# Antibody mutations against a CoA-binding domain-containing protein

The target is a CoA-binding domain-containing protein: MNFKLFLDKKNVIAVVGASDNREKYGNIIYRDLRSSNYKVFPVNPKVEIVEGDKCYYTLSEIPIKVSVVNTVVPPFVTEQIVKECKELGIDKVWMQPGSESEKAIAFCKENGIDVIYENCIMTQRRLLEAEQETKTC

The starting antibody Fv, numbered sequentially along each chain: VH: EVKLEESGGGLVQPGRSMKLSCVASGFTFSNNYMNWVRQSPEKGLEWIAQIEQYGENTETYYSDSVKGRFTISRDDSKSSVYLQMKNLRSEDMGIYYCTWGDDTLENWGQGTSVTVSS VL: DVVMTQTPLSLPVSLGDQASISCRSSQSVRKRYGDLPLHWYLQKPGQSPKLLIHRASNRASGVPDRFSGSGSGTDFTLKISRVEAEDLGVYFCSQDSGPTITFGGGTKLELK

Predicted complex (target, then binder):
Amino acid sequence: MNFKLFLDKKNVIAVVGASDNREKYGNIIYRDLRSSNYKVFPVNPKVEIVEGDKCYYTLSEIPIKVSVVNTVVPPFVTEQIVKECKELGIDKVWMQPGSESEKAIAFCKENGIDVIYENCIMTQRRLLEAEQETKTC
Amino acid sequence: EVKLEESGGGLVQPGRSMKLSCVASGFTFSNNYMNWVRQSPEKGLEWIAQIEQYGENTETYYSDSVKGRFTISRDDSKSSVYLQMKNLRSEDMGIYYCTWGDDTLENWGQGTSVTVSS
Amino acid sequence: DVVMTQTPLSLPVSLGDQASISCRSSQSVRKRYGDLPLHWYLQKPGQSPKLLIHRASNRASGVPDRFSGSGSGTDFTLKISRVEAEDLGVYFCSQDSGPTITFGGGTKLELK
Repeated sequence: MNFKLFLDKKNVIAVVGASDNREKYGNIIYRDLRSSNYKVFPVNPKVEIVEGDKCYYTLSEIPIKVSVVNTVVPPFVTEQIVKECKELGIDKVWMQPGSESEKAIAFCKENGIDVIYENCIMTQRRLLEAEQETKTC
Repeated sequence: EVKLEESGGGLVQPGRSMKLSCVASGFTFSNNYMNWVRQSPEKGLEWIAQIEQYGENTETYYSDSVKGRFTISRDDSKSSVYLQMKNLRSEDMGIYYCTWGDDTLENWGQGTSVTVSS
Repeated sequence: DVVMTQTPLSLPVSLGDQASISCRSSQSVRKRYGDLPLHWYLQKPGQSPKLLIHRASNRASGVPDRFSGSGSGTDFTLKISRVEAEDLGVYFCSQDSGPTITFGGGTKLELK
């Protein structure tokens, strides 16, 4: 899995399943990415505001091109999201633990969408940044 | 085959409480949506509450008519969903269905009847 | 809340007739994750509702091909090409555009 490709600061990330409840992973992930200087948008059809920011109903309503979608939703919802990613030309999907679907993973691979699963985006971000800090030339 | 069996309905006085249960079988109970929907002659079909689960994450949603009075919950070890109803009113009368599905409201139980009468 | 209005309230038919049931929403039903969250159910006498059509046009498992769904925006239609006796009952549409799910008032399909 190519974590560096997904965690490049040039990516625009949508957190689908972002929550207004600060105890839920959808909120924690959104805050983590925002405080780490990513351009990140919250998406949840049941929430209007996340951490003071506009929460979008769906990916297509985000006003700029999204390059990475991070899913924090039930697996069946992930299956719908990856179809929308294909329609919008989004080529990177990161499924959080518990959000994975074998059908969704297969769909991504069949349609040239890079996919990460079984890994937490916050954990991998911290590991990558720690690795970069310890490198010497 | 998917089976959903509701229980716990009956006669209750206004202002009292009642807890409905739904036992599910025939599918993997985790990582899904569970709902309660009620039906009355006056209001027809009315969605009441949803519990959404994936991995360790749980979210609950309520219609405005029951928010603050009803609580939806689940117990995965018993393959069960519950609806705790507090401060019952006459407008809460009806048949209560539990639903399950990957797509919303795919499978319905047979329903349990709730009568609110003084 | 999105109000779902069904017409007609009652639809008398003879067996073999075509039937058409309309569902109109008070607001445009927005695509969610690429699909229209509009669904159709049949409730036969003495039974709970059963899913017929999901996401506007997709037949649920075991639903005969004489049932079809169509529409977008605010106007949706369920058609039955040749009504059979087992099709009699009350048809409901619903939408799930979050944060809520709402149902139409129902259309009773009954014999003349």

All structures and binding effects here are computational predictions, with no experimental measurements behind them.

## Light R30Y

We begin with light R30Y, and predicted binding is weaker. In CDR-L1, the arginine rests against target Y57 and forms a salt bridge with target E61. Tyrosine cannot supply that charge, which may explain the loss, though the mutant has no reliable pose to inspect.

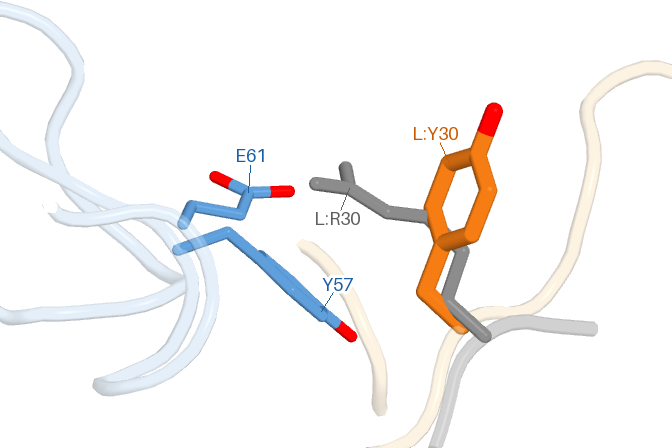
Light R30Y near target Y57 and E61, with the old side chain gray, the new one orange and target residues blue. In every panel, a dashed line is a polar contact in that particular model; a bond that most other predictions lack is treated as absent in the text.

## Light R32Y

Two residues along, light R32Y also underperforms in silico. The flexible arginine lies against target P45. A rigid ring may fit there less easily, but the modelled complex is too uncertain to say.

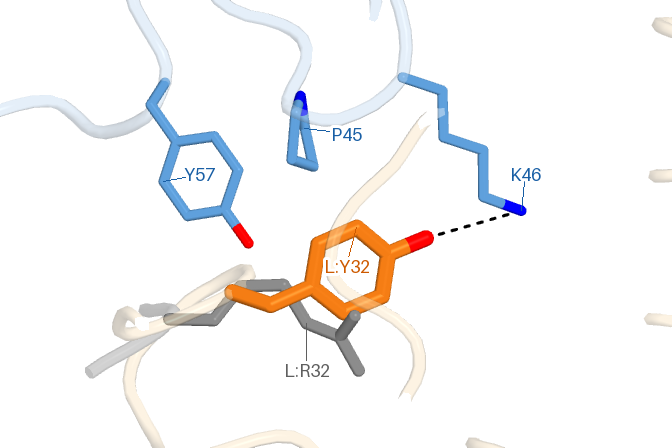
Light R32Y beside target P45, K46 and Y57.

## Light G98F

Light G98F, in CDR-L3, is a poorer predicted binder. The glycine only grazes target K46 and Y57. Phenylalanine may be too bulky for that space, although again its placement is uncertain. The starting design remains the current lead.

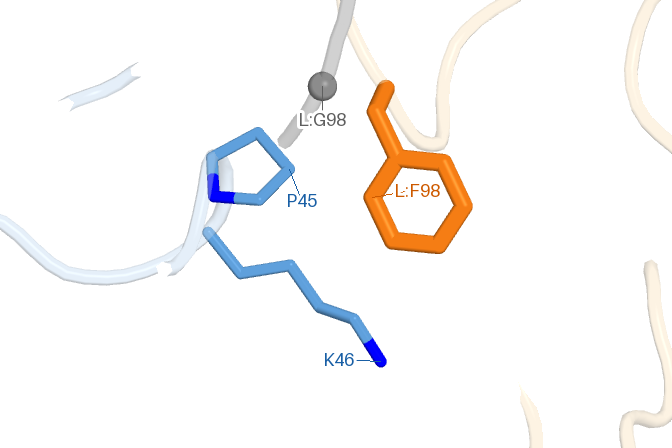
Light G98F with target P45 and K46.

## Heavy G101E

With heavy G101E, in CDR-H3, predicted affinity is higher, and this mutant becomes the current lead. The glycine has no steady contact, and the glutamate only brushes target F76, which hardly explains the gain.

Elsewhere, heavy Y54 gives up target P74 and a hydrogen bond to the V72 backbone, instead touching S99 and bonding to the P97 backbone. Light Y33 gains a backbone hydrogen bond to target T58, while heavy E52 loses its salt bridge to target K46. The benefit may come from this resettling.

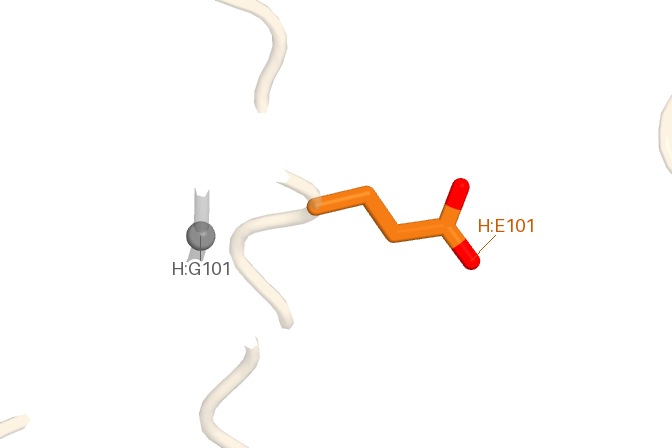
Heavy G101E, with no target residue near enough to draw.

## Heavy N57D

Heavy N57D outperforms the current lead in silico and is carried forward. Like asparagine, this CDR-H2 aspartate touches target K24 and hydrogen-bonds to the backbone of target Y25. Its negative charge plausibly suits the neighboring lysine. Heavy E52 also recovers its salt bridge, while heavy D102 eases off target F76.

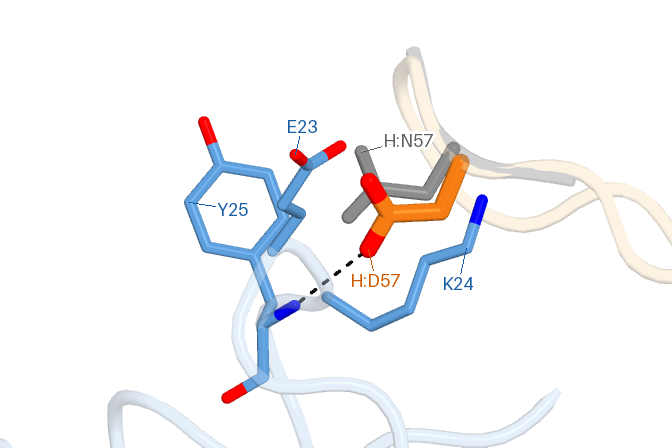
Heavy N57D alongside target E23, K24 and Y25.

## Light R32L

Light R32L leaves predicted binding about the same, so we keep arginine. Leucine makes the same contacts with target P45 and Y57, suggesting that this site uses an aliphatic chain and can do without the charge. That also fits the earlier tyrosine result.

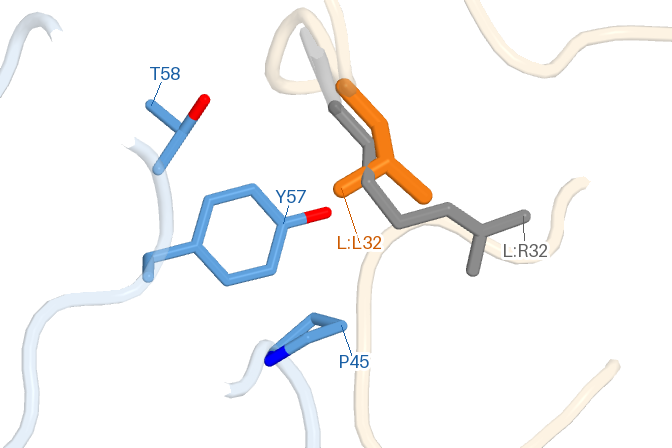
Light R32L near target P45, Y57 and T58.

## Heavy G55L

Predicted binding is stronger with heavy G55L, which joins the current lead. Where glycine makes no lasting contact, leucine packs against target Y25. Its CDR-H2 neighbors, heavy Y54 and E56, now pack there too, and E56 adds a hydrogen bond. The likely benefit is a loop that wraps this aromatic side chain more fully.

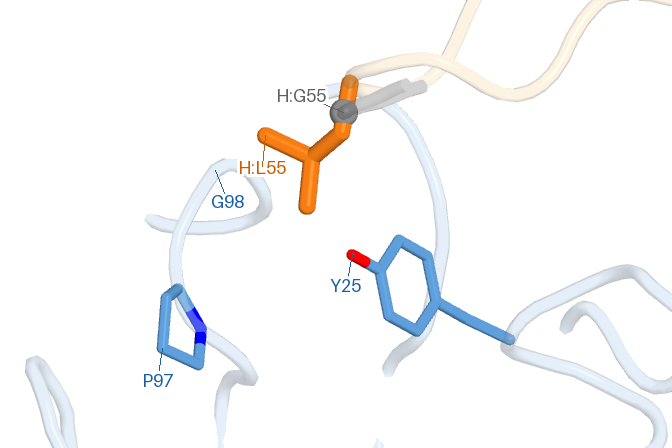
Heavy G55L with target Y25, P97 and G98.

## Light D35S

Light D35S is level by the score and is not adopted. Neither side chain at this CDR-L1 position steadily touches the target. Light R55 gains a hydrogen bond to target Q80 and light S97 loses one to target Y57, with little net effect.

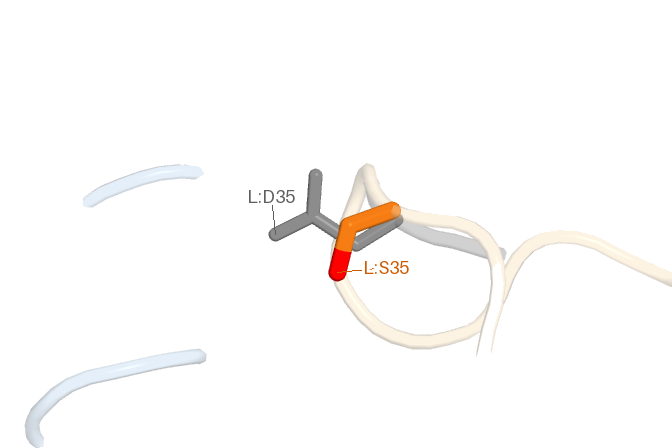
Light D35S, with no target residue within drawing range.

## Light S97L

For light S97L, predicted affinity is much lower. The backbone hydrogen bond from this CDR-L3 position to target Y57 survives, so the local contact does not explain the drop.

Further away, the light chain gains contacts with the target helix at Q80, E84 and E87. But heavy E56 stops packing on target Y25, heavy E59 loses a salt bridge to target K24, and light Y33 loses its bond to target T58. Perhaps the larger side chain shifts how the whole antibody sits.

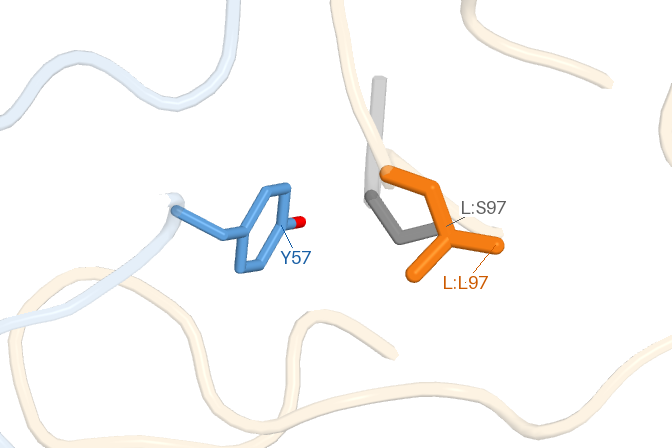
Light S97L next to target Y57.

## Heavy D102G

Heavy D102G makes no real difference to predicted affinity, and the current lead stands. This CDR-H3 aspartate now only skims target F76, and glycine makes no steady contact, so there seems little to lose.

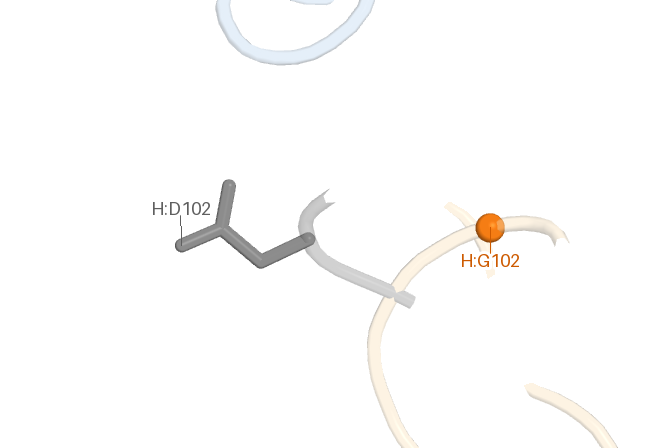
Heavy D102G, with the old binder laid onto the new pose and no target residue close enough to show.

## Light K31G

Light K31G is inferior by the score. Lysine and glycine both make only glancing contact with target Y57 and T58, so the contacts offer no explanation. Glycine might loosen CDR-L1 between residues that do engage the target.

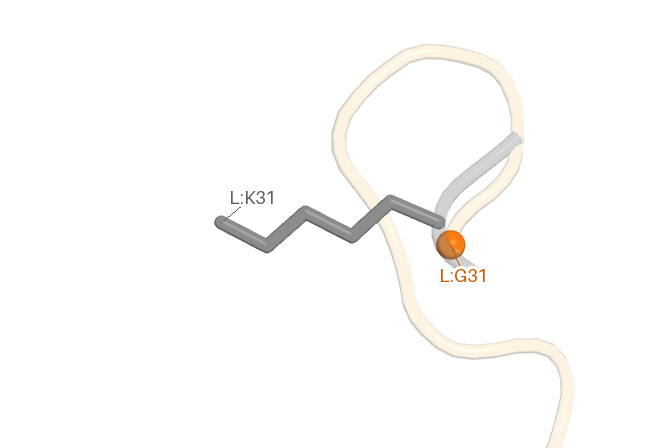
Light K31G, with no target residue near enough to appear.

## Light G98A

Light G98A is a comparable predicted binder, and glycine stays. The added methyl turns a grazing contact into packing against target P45 and K46, but light S97 loses its hydrogen bond to target Y57. Taken with phenylalanine, this suggests room for only a small side chain.

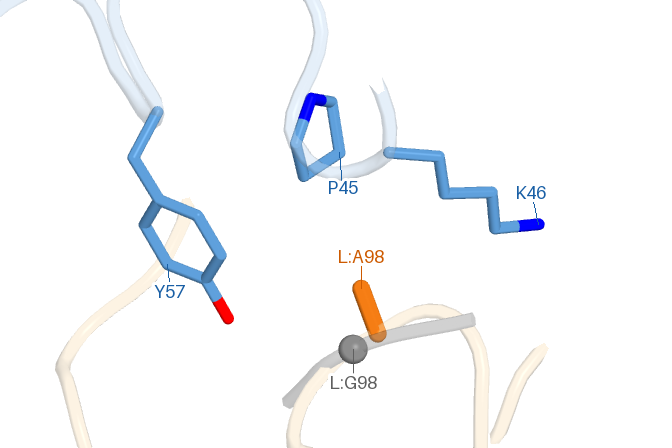
Light G98A among target P45, K46 and Y57.

## Light P99T

Predicted binding holds steady with light P99T, which is not kept. The CDR-L3 proline leans on target K46, while threonine makes no stable contact. That packing appears dispensable.

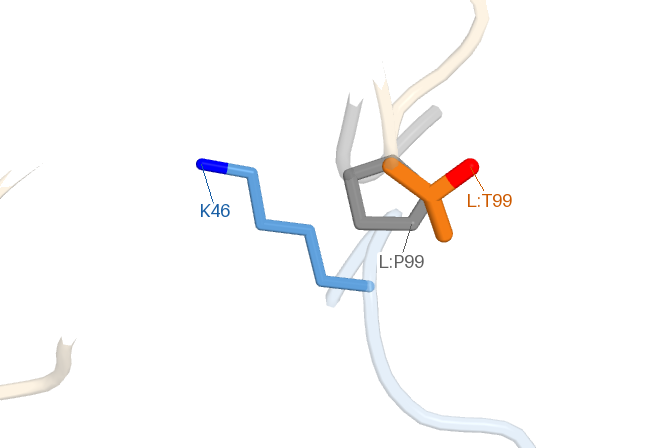
Light P99T and target K46.

## Heavy Y54E

Heavy Y54E is a far poorer predicted binder. The tyrosine nestles among target Y25, V72, V73, G98 and S99 and hydrogen-bonds to the P97 backbone. Glutamate merely brushes V72, and heavy L55 and D57 lose their packing on target Y25. A shorter, charged side chain seems ill suited to this largely nonpolar pocket.

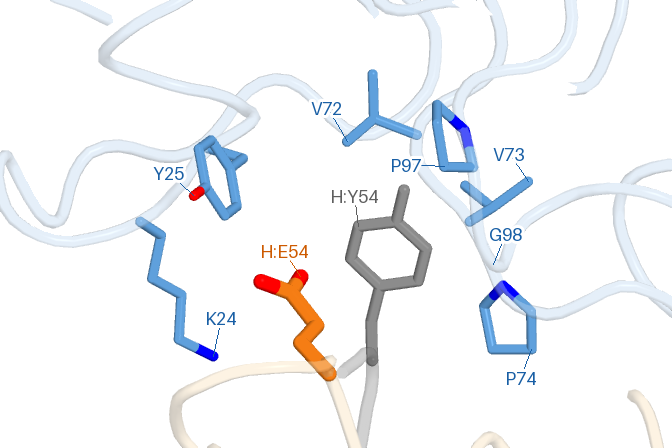
Heavy Y54E amid target K24, Y25, V72, V73, P74, P97 and G98.

## Heavy Y54W

With heavy Y54W, predicted binding is also far weaker. Tryptophan keeps much of the packing, adds target P74, and hydrogen-bonds to the backbones of target V73 and G98. Yet it loses the P97 bond and the contact with target Y25, on which heavy L55 and D57 again stop packing. Both substitutions suggest that tyrosine's particular fit holds the loop against Y25.

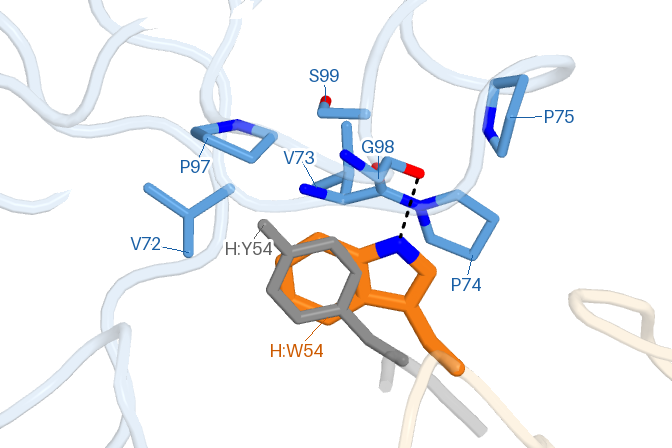
Heavy Y54W with target V72, V73, P74, P75, P97, G98 and S99.

## Light Y33G

Light Y33G underperforms the current lead in silico. This CDR-L1 tyrosine packs against target V16 and the helical residues V77, Q80 and I81, while its backbone bonds to target T58. Glycine leaves only faint contacts, probably vacating a mostly hydrophobic patch that the ring covers.

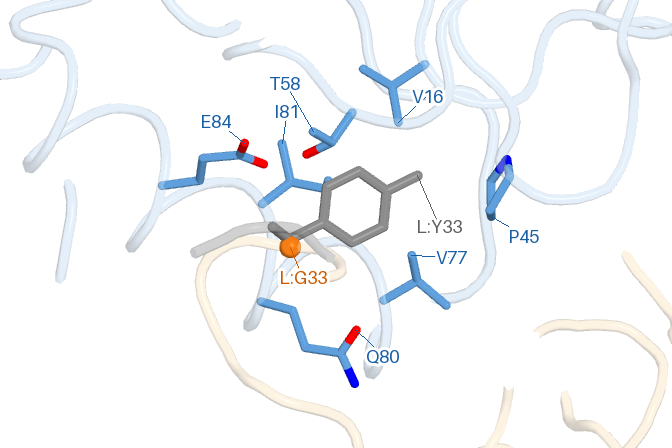
Light Y33G facing target V16, P45, T58, V77, Q80, I81 and E84.

## Heavy E52D

Heavy E52D leaves predicted affinity essentially unchanged, so we retain glutamate. The shorter acid in CDR-H2 still forms the salt bridge with target K46, so either length appears to serve.

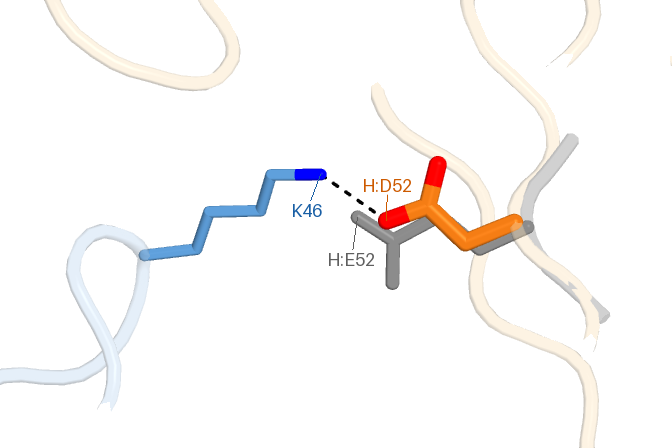
Heavy E52D opposite target K46.

## What this target wants

The best design carries heavy G101E, N57D and G55L. Its predicted binding is far stronger than that of the start, and its interface is modelled with confidence.

Its sequence is: VH: EVKLEESGGGLVQPGRSMKLSCVASGFTFSNNYMNWVRQSPEKGLEWIAQIEQYLEDTETYYSDSVKGRFTISRDDSKSSVYLQMKNLRSEDMGIYYCTWEDDTLENWGQGTSVTVSS VL: DVVMTQTPLSLPVSLGDQASISCRSSQSVRKRYGDLPLHWYLQKPGQSPKLLIHRASNRASGVPDRFSGSGSGTDFTLKISRVEAEDLGVYFCSQDSGPTITFGGGTKLELK

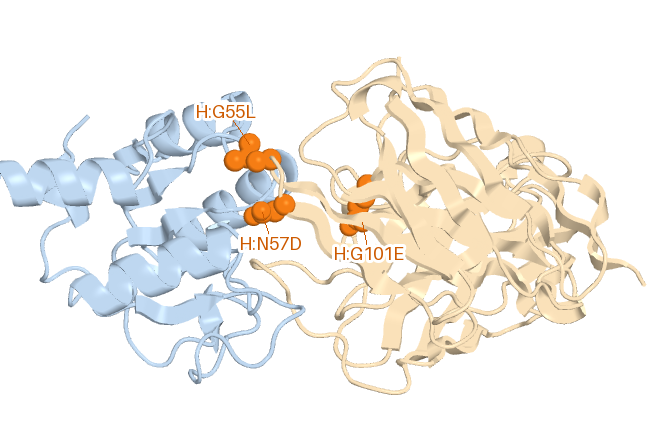
The whole final complex, with the target pale blue, the binder pale orange and the side chains that differ from the start as orange spheres.

The predictions favor a CDR-H2 fitted around target K24 and Y25: tyrosine at heavy 54, a hydrophobic leucine at 55 and aspartate at 57. Either acid at heavy 52 can pair with target K46. Glutamate is favored over glycine at heavy 101, where it ends up against target F76, though the reason is unclear.

On the light chain, they favor tyrosine at 33 for the patch around target V77 and I81, arginine at 30 opposite target E61, lysine at 31, and small residues at 97 and 98. Light 32 accepts arginine or leucine, and the changes tried at light 35, light 99 and heavy 102 matter little.

The models argue against aromatic rings at light 30, 32 and 98, leucine at light 97, and glycine at light 31 or 33. Above all, they favor preserving the grip on target Y25, since every large drop in predicted binding comes with lost packing there, even when new contacts form elsewhere.